A walk through a nanobody interface with a PIN domain protein

The starting design was a 124-residue nanobody, modelled with all three of its binding loops, or CDRs, against a mostly helical face of its target. That target was a predicted nucleic acid-binding protein from Sporomusaceae that contains a PIN domain. All structures and binding outcomes here were computed, reflecting how good each interface was predicted to be, and none was checked by experiment.

Target sequence: MRLWTYISTRFSHVALDTACFIYVFEDHPSYAGPVQELLQAINAGKIACTSSVLVFLECLVQPYKLENYSAAITCQRFLHLLNINYKAVDERIAVQAACLRATYNVKPMDAIHLATAIASGAKAFVTNDKELKRVANEIAVVILDDYCDEGHQ

Starting nanobody: QVQLQESGGGLVQAGGSLRLSCTVSGRIRSLSTMGWFRQAAGKGREFVAAMIWAINKTYHTDSVKGRFTISKDSAKNTMYLQMNSLKPEDTAVYYCAHSSEVIEVYLEEEYDNWGQGTQVTVSS

The predicted pose of the binder on its target:
């Protein structure tokens, strides 16, 4: 079953981990395709999507390190073209992130992404980090790797 | 390196339709921008339509909105321009264009590769 079909039949609103965007930027041989199909469904309005504004931070580190300002501009343009609500980190999200870190021992950036997803009403969090399954009591976790090879069809 | 080949041009009466194709012989990257431009005799090349390949985000110039539709067939590495309700003003050489980046779609100088063009002539 394709990733976007699975998600659209079960969830009206999702959040994406930064890795999803990175796979597209890098043309990842296994994960870029499934994520592109999901992003097409989001842009068509079939699935609502919210992600943290910190996606910009994480996506821009590598271009800035390489002083590849053209790539940085391209990355920002791409992110702005998506029908995604990029949610700022406010006190409510920071407090929720602290709670998630304390309860599940997730890394700070992961906690902020998850807290943003929960605060925005997203029903699923899409990632390829299998360690994040431990937060499944808080939000459904969809692992990209489960939809590779068979999900491209 | 991406190579582009247009087809589907020709002579058509006003009110008629044509579908242009642009076949790509190289790998189209996820962040590629594909565009259609046209150049009427004695005029500069102008933007018609574009798409961001990975996400099917499309753009059309105002004068063709509602009449022209850009689309793709990823399996065939092909972009299309469906042109309906054609007017004599649409007479031009139509070029497909490619950038390996997400760009300002209406700026022709940001595209890296161009096809040879195909003539569309709309008679009154």
């Amino acid at each position: 079953m394709r990733l976007w079909t699975y998600i659209s039949t079960r969830f009206s609103h999702v959040a994406l981990d930064t890795a999803c965007f990175i796979y597209v930027f890098e043309d990842h041989p296994s994960y870029a395709g499934p994520v592109q199909e999901l992003l097409q469904a989001i842009n068509a309005g079939k699935i609502a999507c919210t992600s943290s504004v910190l996606v910009f931070l994480e996506c821009l580190v590598q271009p800035y390190k390489l002083e590849n300002y053209s790539a940085a501009i391209t990355c920002q343009r791409f992110l702005h073209l998506l029908n995604i609500n990029y949610k700022a980190v406010d006190e409510r999200i920071a407090v929720q992130a602290a709670c998630l870190r304390a309860t599940y021992n997730v890394k700070p950036m992961d906690a902020i992404h998850l807290a943003t997803a929960i605060a925005s009403g997203a029903k699923a969090f899409v990632t390829n980090d299998k360690e994040l399954k431990r937060v499944a009591n808080e939000i459904a976790v969809v692992i990209l790797d489960d939809y590779c090879d068979e999900g491209h069809q | 390196q991406v190579q582009l080949q247009e087809s589907g041009g020709g002579l058509v009466q006003a009110g008629g339709s044509l579908r242009l194709s642009c076949t790509v012989s190289g790998r189209i990257r996820s962040l590629s921008t594909m565009g259609w431009f046209r150049q009427a005799a004695g005029k500069g090349r102008e933007f018609v339509a574009a798409m961001i390949w990975a996400i099917n985000k499309t753009y059309h110039t105002d004068s063709v909105k509602g009449r022209f539709t850009i689309s793709k067939d990823s399996a065939k590495n092909t972009m299309y321009l469906q042109m309906n309700s054609l007017k004599p003003e649409d007479t031009a050489v139509y070029y497909c264009a490619h950038s390996s980046e997400v760009i300002e779609v209406y700026l022709e100088e940001e595209y890296d590769n161009w096809g040879q063009g195909t003539q569309v002539t709309v008679s009154s």

Residues are numbered sequentially along each chain, not by an antibody scheme. In CDR1, R29 formed a salt bridge with target D27, S30 hydrogen-bonded to target D27 and Q36, and L31 lay against target F25 and F78. In CDR2, I52 and I55 covered target L39, F78, L81 and L82 between them, while A54 and N56 met target Q36 and Q40. In CDR3, V102 rested on target T74, R77 and F78, and E104 paired with R77. Each step tested a mutation on the baseline, the best design up to that point.

Step 1 changed N to D at position 56, in CDR2, and predicted affinity stayed about the same. The aspartate leaned on target Q40 as the asparagine had, and a hydrogen bond appeared elsewhere, between binder E101 and target S70. The two side chains are nearly identical in shape, which suggests that the site tolerated a negative charge when size was preserved. The baseline kept N56.

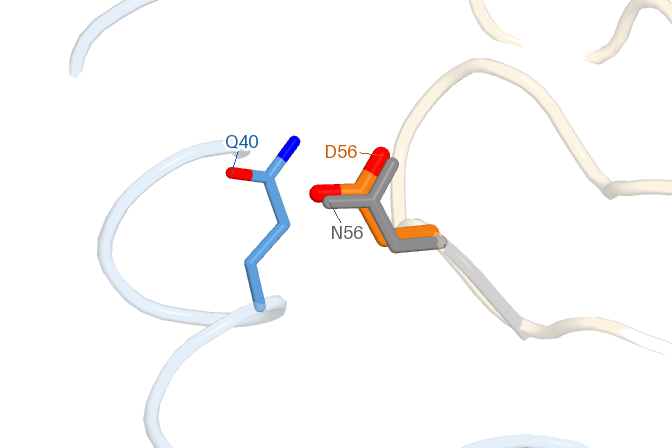
N to D at position 56 beside target Q40, with the old side chain in gray, the new one in orange and target residues in blue. These views use one predicted model apiece and draw its polar contacts as dashes; the description keeps to bonds found in a majority of the models.

In step 2, A to Q at position 54 was predicted to weaken binding greatly. This CDR2 alanine had sat against target Q36, with its backbone hydrogen-bonded to target Q40. With glutamine, the nanobody could not be placed reliably on the target. A backbone that comes this close to a helix may leave little room for more than a methyl group. The mutation was dropped.

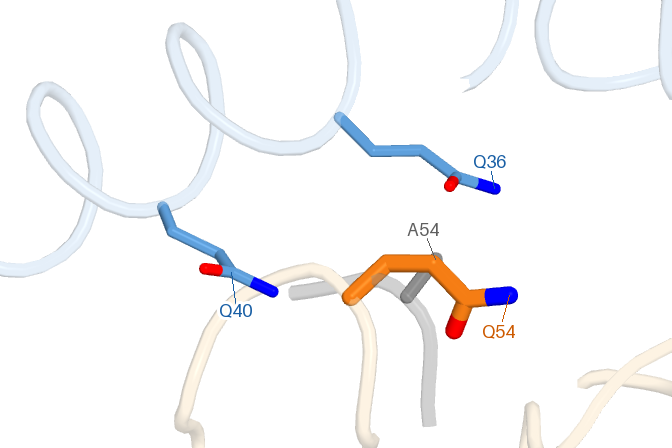
A to Q at position 54, with target Q36 and Q40.

Step 3, E to D at position 104 in CDR3, left predicted binding essentially unchanged. Aspartate keeps the charge but is one carbon shorter, and it lost the salt bridge to target R77 without finding another lasting partner. The hydrogen bond from binder E101 to target S70 appeared again. Either the bridge contributed little or the new bond made up for it. E104 stayed.

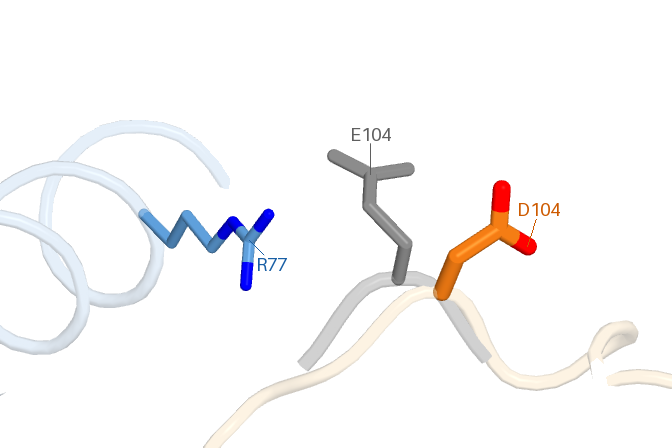
E to D at position 104, with target R77.

At step 4, E to F at position 104 gave a lower predicted affinity. The glutamate had paired with target R77, whereas the phenylalanine variant had no dependable binding geometry. Since aspartate had given up the same bridge at no evident cost, the likelier trouble was a bulky, uncharged ring in a polar spot. The baseline was unchanged.

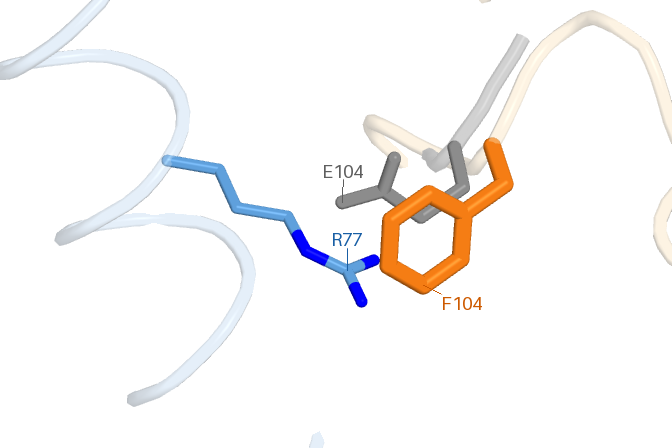
E to F at position 104, with target R77.

Step 5 replaced N with Y at position 56, and predicted affinity fell sharply. The asparagine had rested on target Q40, but with tyrosine the modelled complex was too uncertain to read. Set beside the tolerated aspartate, this pointed to a limit on size or shape at the site. N56 was retained.

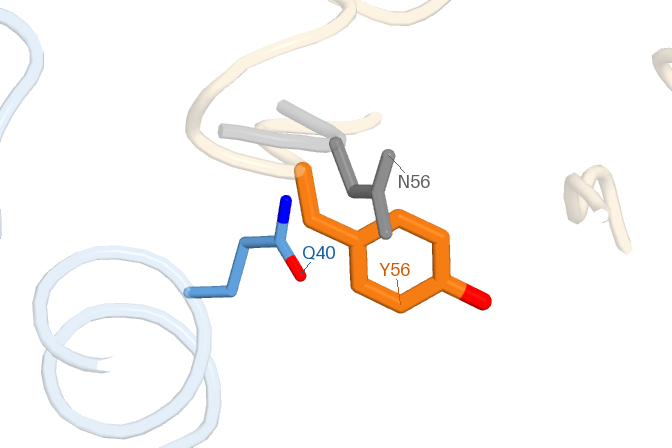
N to Y at position 56, with target Q40.

The mutation in step 6, Y to F at position 59 in CDR2, was predicted to strengthen binding. It removed only a hydroxyl group, and both rings merely grazed target L81. A less polar ring may have suited the edge of a hydrophobic patch, but the contacts did not explain the gain. F59 became part of the baseline.

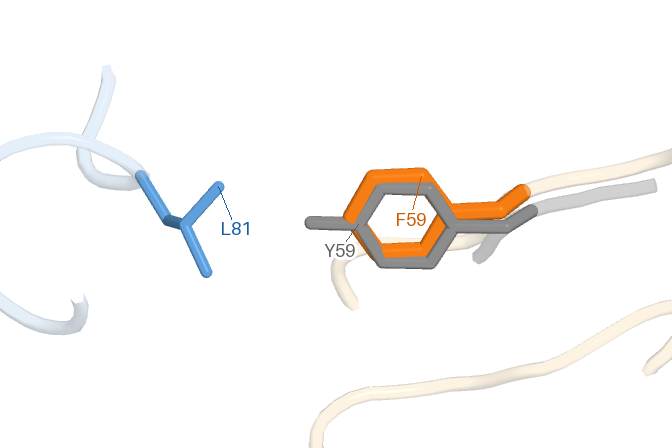
Y to F at position 59, with target L81.

Step 7 changed R to N at position 29, in CDR1, with little effect on predicted affinity. The arginine's salt bridge to target D27 gave way to a glancing contact from the shorter, neutral asparagine. As at position 104, a charge pair that looked important seemed dispensable, perhaps because water competes well for such groups. With nothing gained, R29 remained.

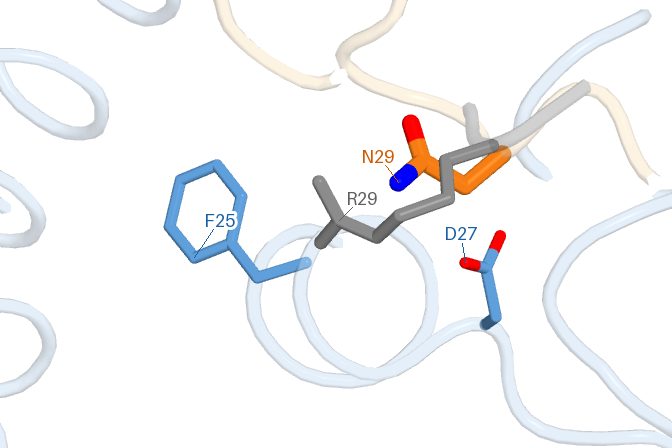
R to N at position 29, with target F25 and D27.

In step 8, A to P at position 54 lowered predicted affinity. Alanine's fit against target Q36 and its backbone bond to target Q40 were replaced by an arrangement too uncertain to interpret. Proline adds bulk and restricts the backbone, and either could have disturbed a closely fitted loop. It was not carried forward.

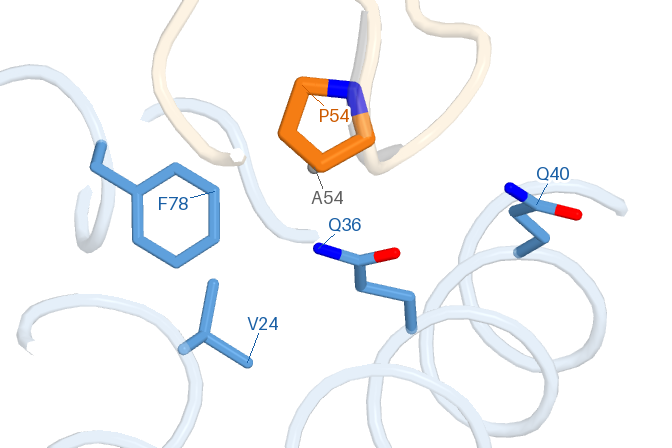
A to P at position 54, with target V24, Q36, Q40 and F78.

Step 9, S to D at position 30 in CDR1, was predicted to weaken binding severely. The serine had nestled against target V24 and hydrogen-bonded to target D27 and Q36, with a backbone bond to D27 as well. The variant had no trustworthy placement. Charged aspartate cannot donate a hydrogen bond as a hydroxyl can, and it would have put extra bulk and a negative charge beside the acidic D27. The baseline kept its serine.

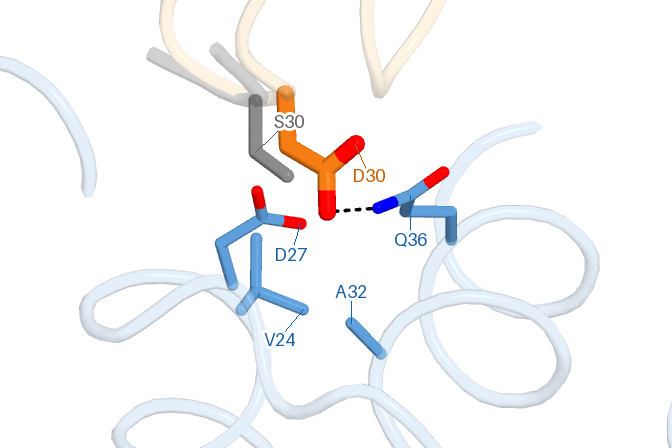
S to D at position 30, with target V24, D27, A32 and Q36.

With I to R at position 55 in step 10, predicted affinity was far lower. This CDR2 isoleucine had lain among target L39, F78, L81 and L82, and no convincing complex emerged with arginine. Burying a charge among nonpolar side chains strips it of water and offers no partner in return, which probably accounted for the loss. I55 stayed.

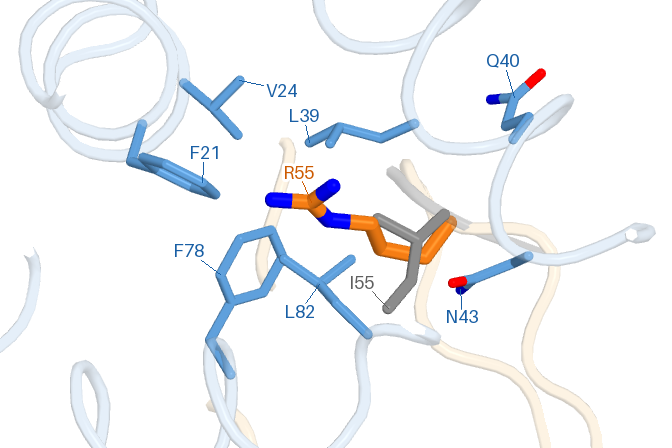
I to R at position 55, laid onto the baseline's pose, with target F21, V24, L39, Q40, N43, F78 and L82.

Step 11 changed S to W at position 30, and predicted binding became much weaker. In place of serine's close fit with target V24, D27 and Q36, there was no well-defined docking. Tryptophan is neutral, so charge repulsion could not be the whole story at this position. Both it and aspartate are larger than serine and lack its hydroxyl, a more plausible common cause. The mutation was discarded.

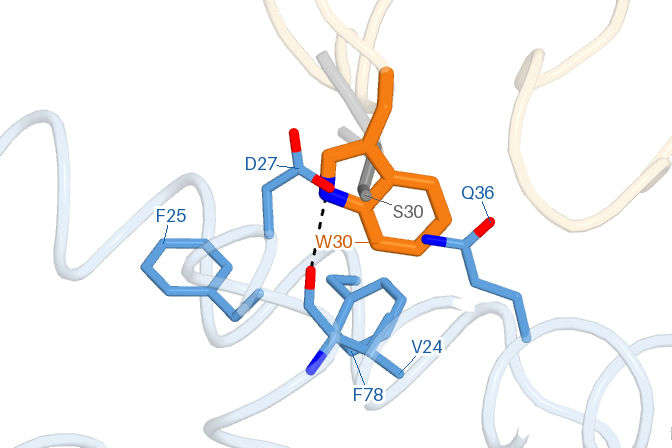
S to W at position 30, with target V24, F25, D27, Q36 and F78.

At step 12, L to M at position 31 in CDR1 raised predicted affinity. Methionine lay against the same target rings as leucine had, F25 and F78. Its unbranched chain is more flexible and its sulfur interacts favorably with aromatic rings, so it may have fitted the same partners more snugly. M31 joined F59 in the baseline.

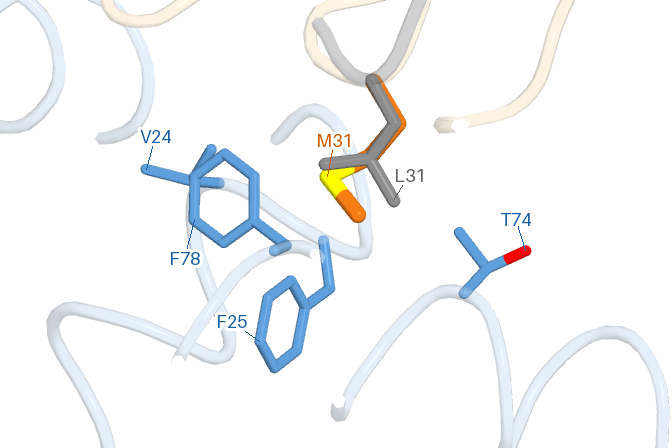
L to M at position 31, with target V24, F25, T74 and F78.

Step 13, K to R at position 57 in CDR2, made no appreciable difference to predicted binding. The lysine had only brushed target N43 and L81, while arginine settled more fully onto L81 with the same positive charge. Closer contact did not by itself make a better design, and K57 was kept.

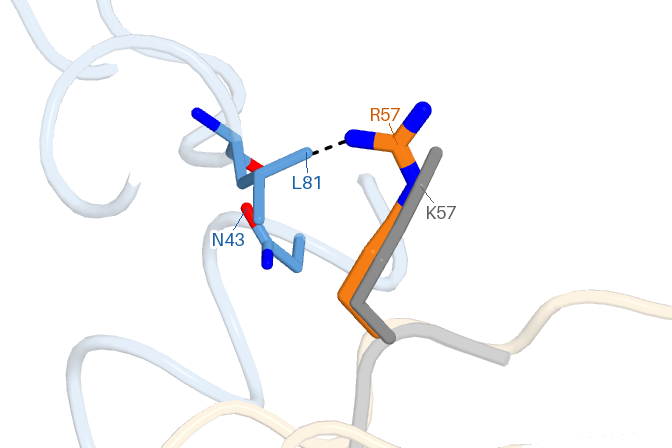
K to R at position 57, with target N43 and L81.

In step 14, V to I at position 102 in CDR3 was predicted to strengthen binding. Isoleucine preserved valine's contacts with target T74, R77 and F78, including the backbone hydrogen bond to R77, and binder M31 now also reached target V24. The extra carbon probably filled spare room while keeping the branched shape. I102 was carried forward.

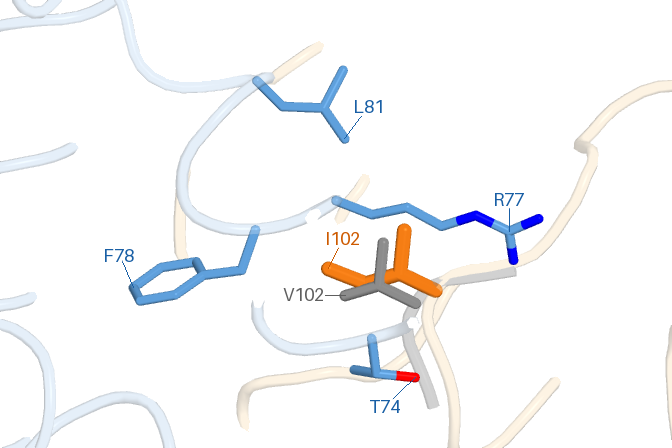
V to I at position 102, with target T74, R77, F78 and L81.

Step 15 changed S to F at position 30, and predicted affinity dropped steeply. Phenylalanine has no way to reproduce serine's side-chain hydrogen bonds to target D27 and Q36, and the nanobody's position became uncertain. The result agreed with those for aspartate and tryptophan in suggesting a tight site suited to a small hydroxyl. S30 remained.

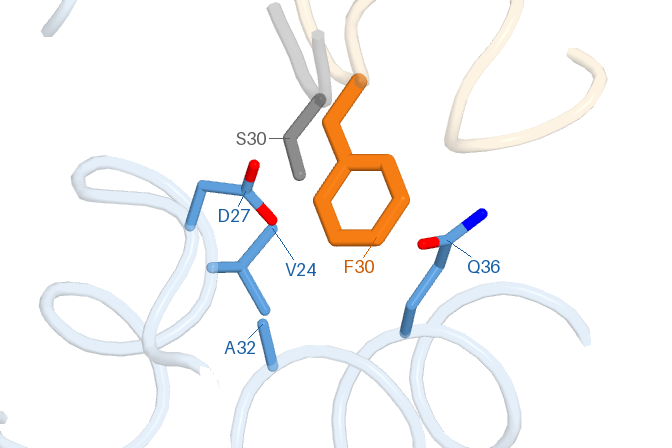
S to F at position 30, with target V24, D27, A32 and Q36.

After E to S at position 101 in step 16, predicted affinity was higher. This CDR3 glutamate had only skimmed target S70 and T74, and serine made no consistent target contact. The changes came elsewhere: binder I103 gained a contact with target R77, while binder M31 lost its contact with target V24. Removing a long, charged side chain may have let CDR3 settle differently. S101 entered the baseline.

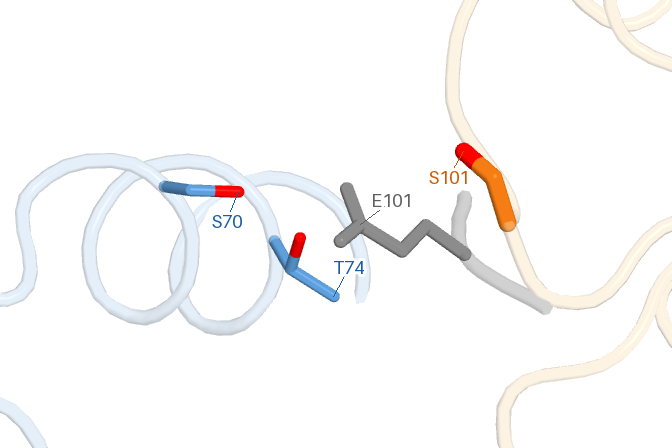
E to S at position 101, with target S70 and T74.

Step 17 repeated A to P at position 54 on the newer baseline, and it was again predicted to weaken binding. This time the complex was interpretable. Proline kept the contact with target Q36 and the backbone bond to target Q40, while binder S30 and M31 gained packing against target D27 and V24, respectively. The contacts therefore did not explain the loss, though crowding or loop strain remained possible. Alanine was retained.

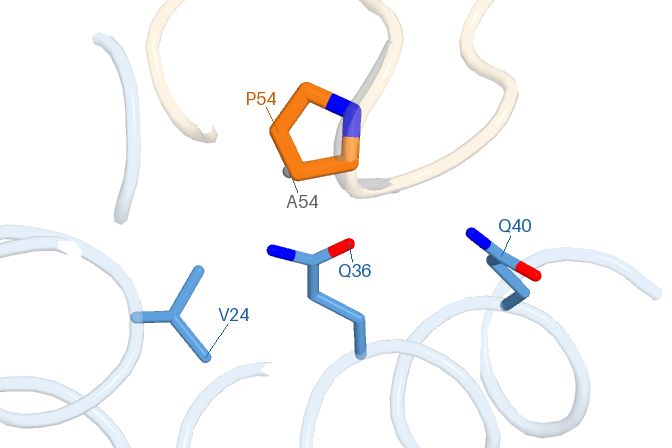
A to P at position 54, with target V24, Q36 and Q40.

Step 18, I to V at position 102, gave a far lower predicted affinity. Valine held the backbone bond to target R77 but lost the packing against target T74, R77 and F78, and new contacts from binder I103 to target I73 and T74 evidently did not compensate. Valine had packed well here when position 101 was glutamate, so S101 may have made the loop more dependent on the larger side chain. I102 stayed.

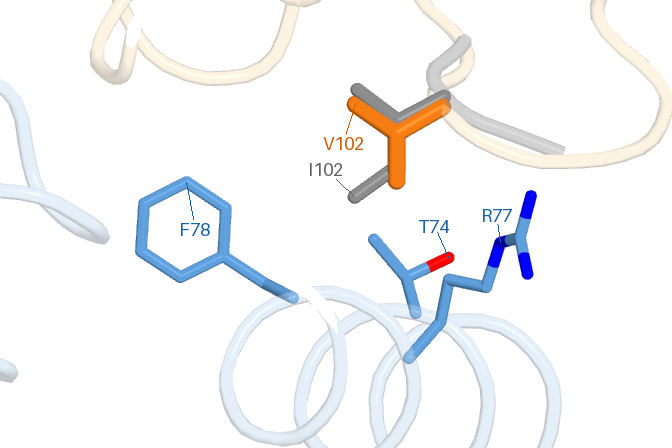
I to V at position 102, with target T74, R77 and F78.

The best design overall was the one from step 16, carrying L to M at position 31, Y to F at position 59, E to S at position 101 and V to I at position 102. Its interface was modelled with confidence, and its predicted affinity was far higher than that of the starting design.

Final nanobody: QVQLQESGGGLVQAGGSLRLSCTVSGRIRSMSTMGWFRQAAGKGREFVAAMIWAINKTFHTDSVKGRFTISKDSAKNTMYLQMNSLKPEDTAVYYCAHSSSIIEVYLEEEYDNWGQGTQVTVSS

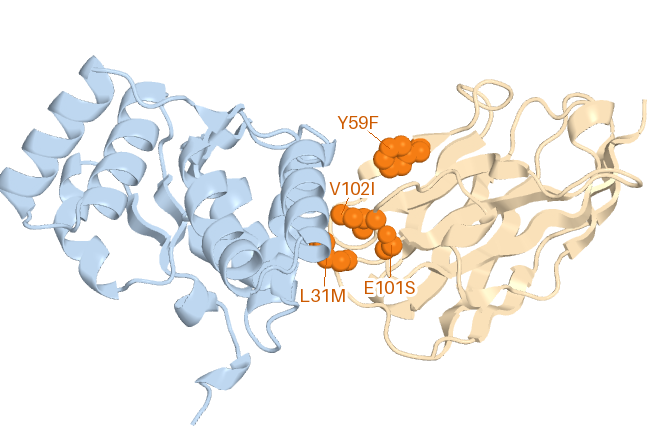
The whole final complex, with the target in pale blue, the binder in pale orange and the side chains that differ from the start as orange spheres.

Against this target, the predictions favored hydrophobic side chains from all three loops gathered around target F78. These were methionine at binder position 31, also meeting target F25 and T74; isoleucine at 55, among the target's leucines; and isoleucine at 102, against target T74 and R77. Beside this core they favored small residues, with serine at 30 bonding to target D27 and Q36, alanine at 54, and asparagine or aspartate at 56. Phenylalanine at 59 and serine at 101 helped despite little direct contact, while the salt bridges from 29 and 104 could each be lost at little predicted cost. The changes to avoid, by these predictions, were an acid or a large ring at 30, glutamine or proline at 54, a charged residue such as arginine at 55, aromatic rings at 56 or 104, and a return to valine at 102 once serine occupied 101.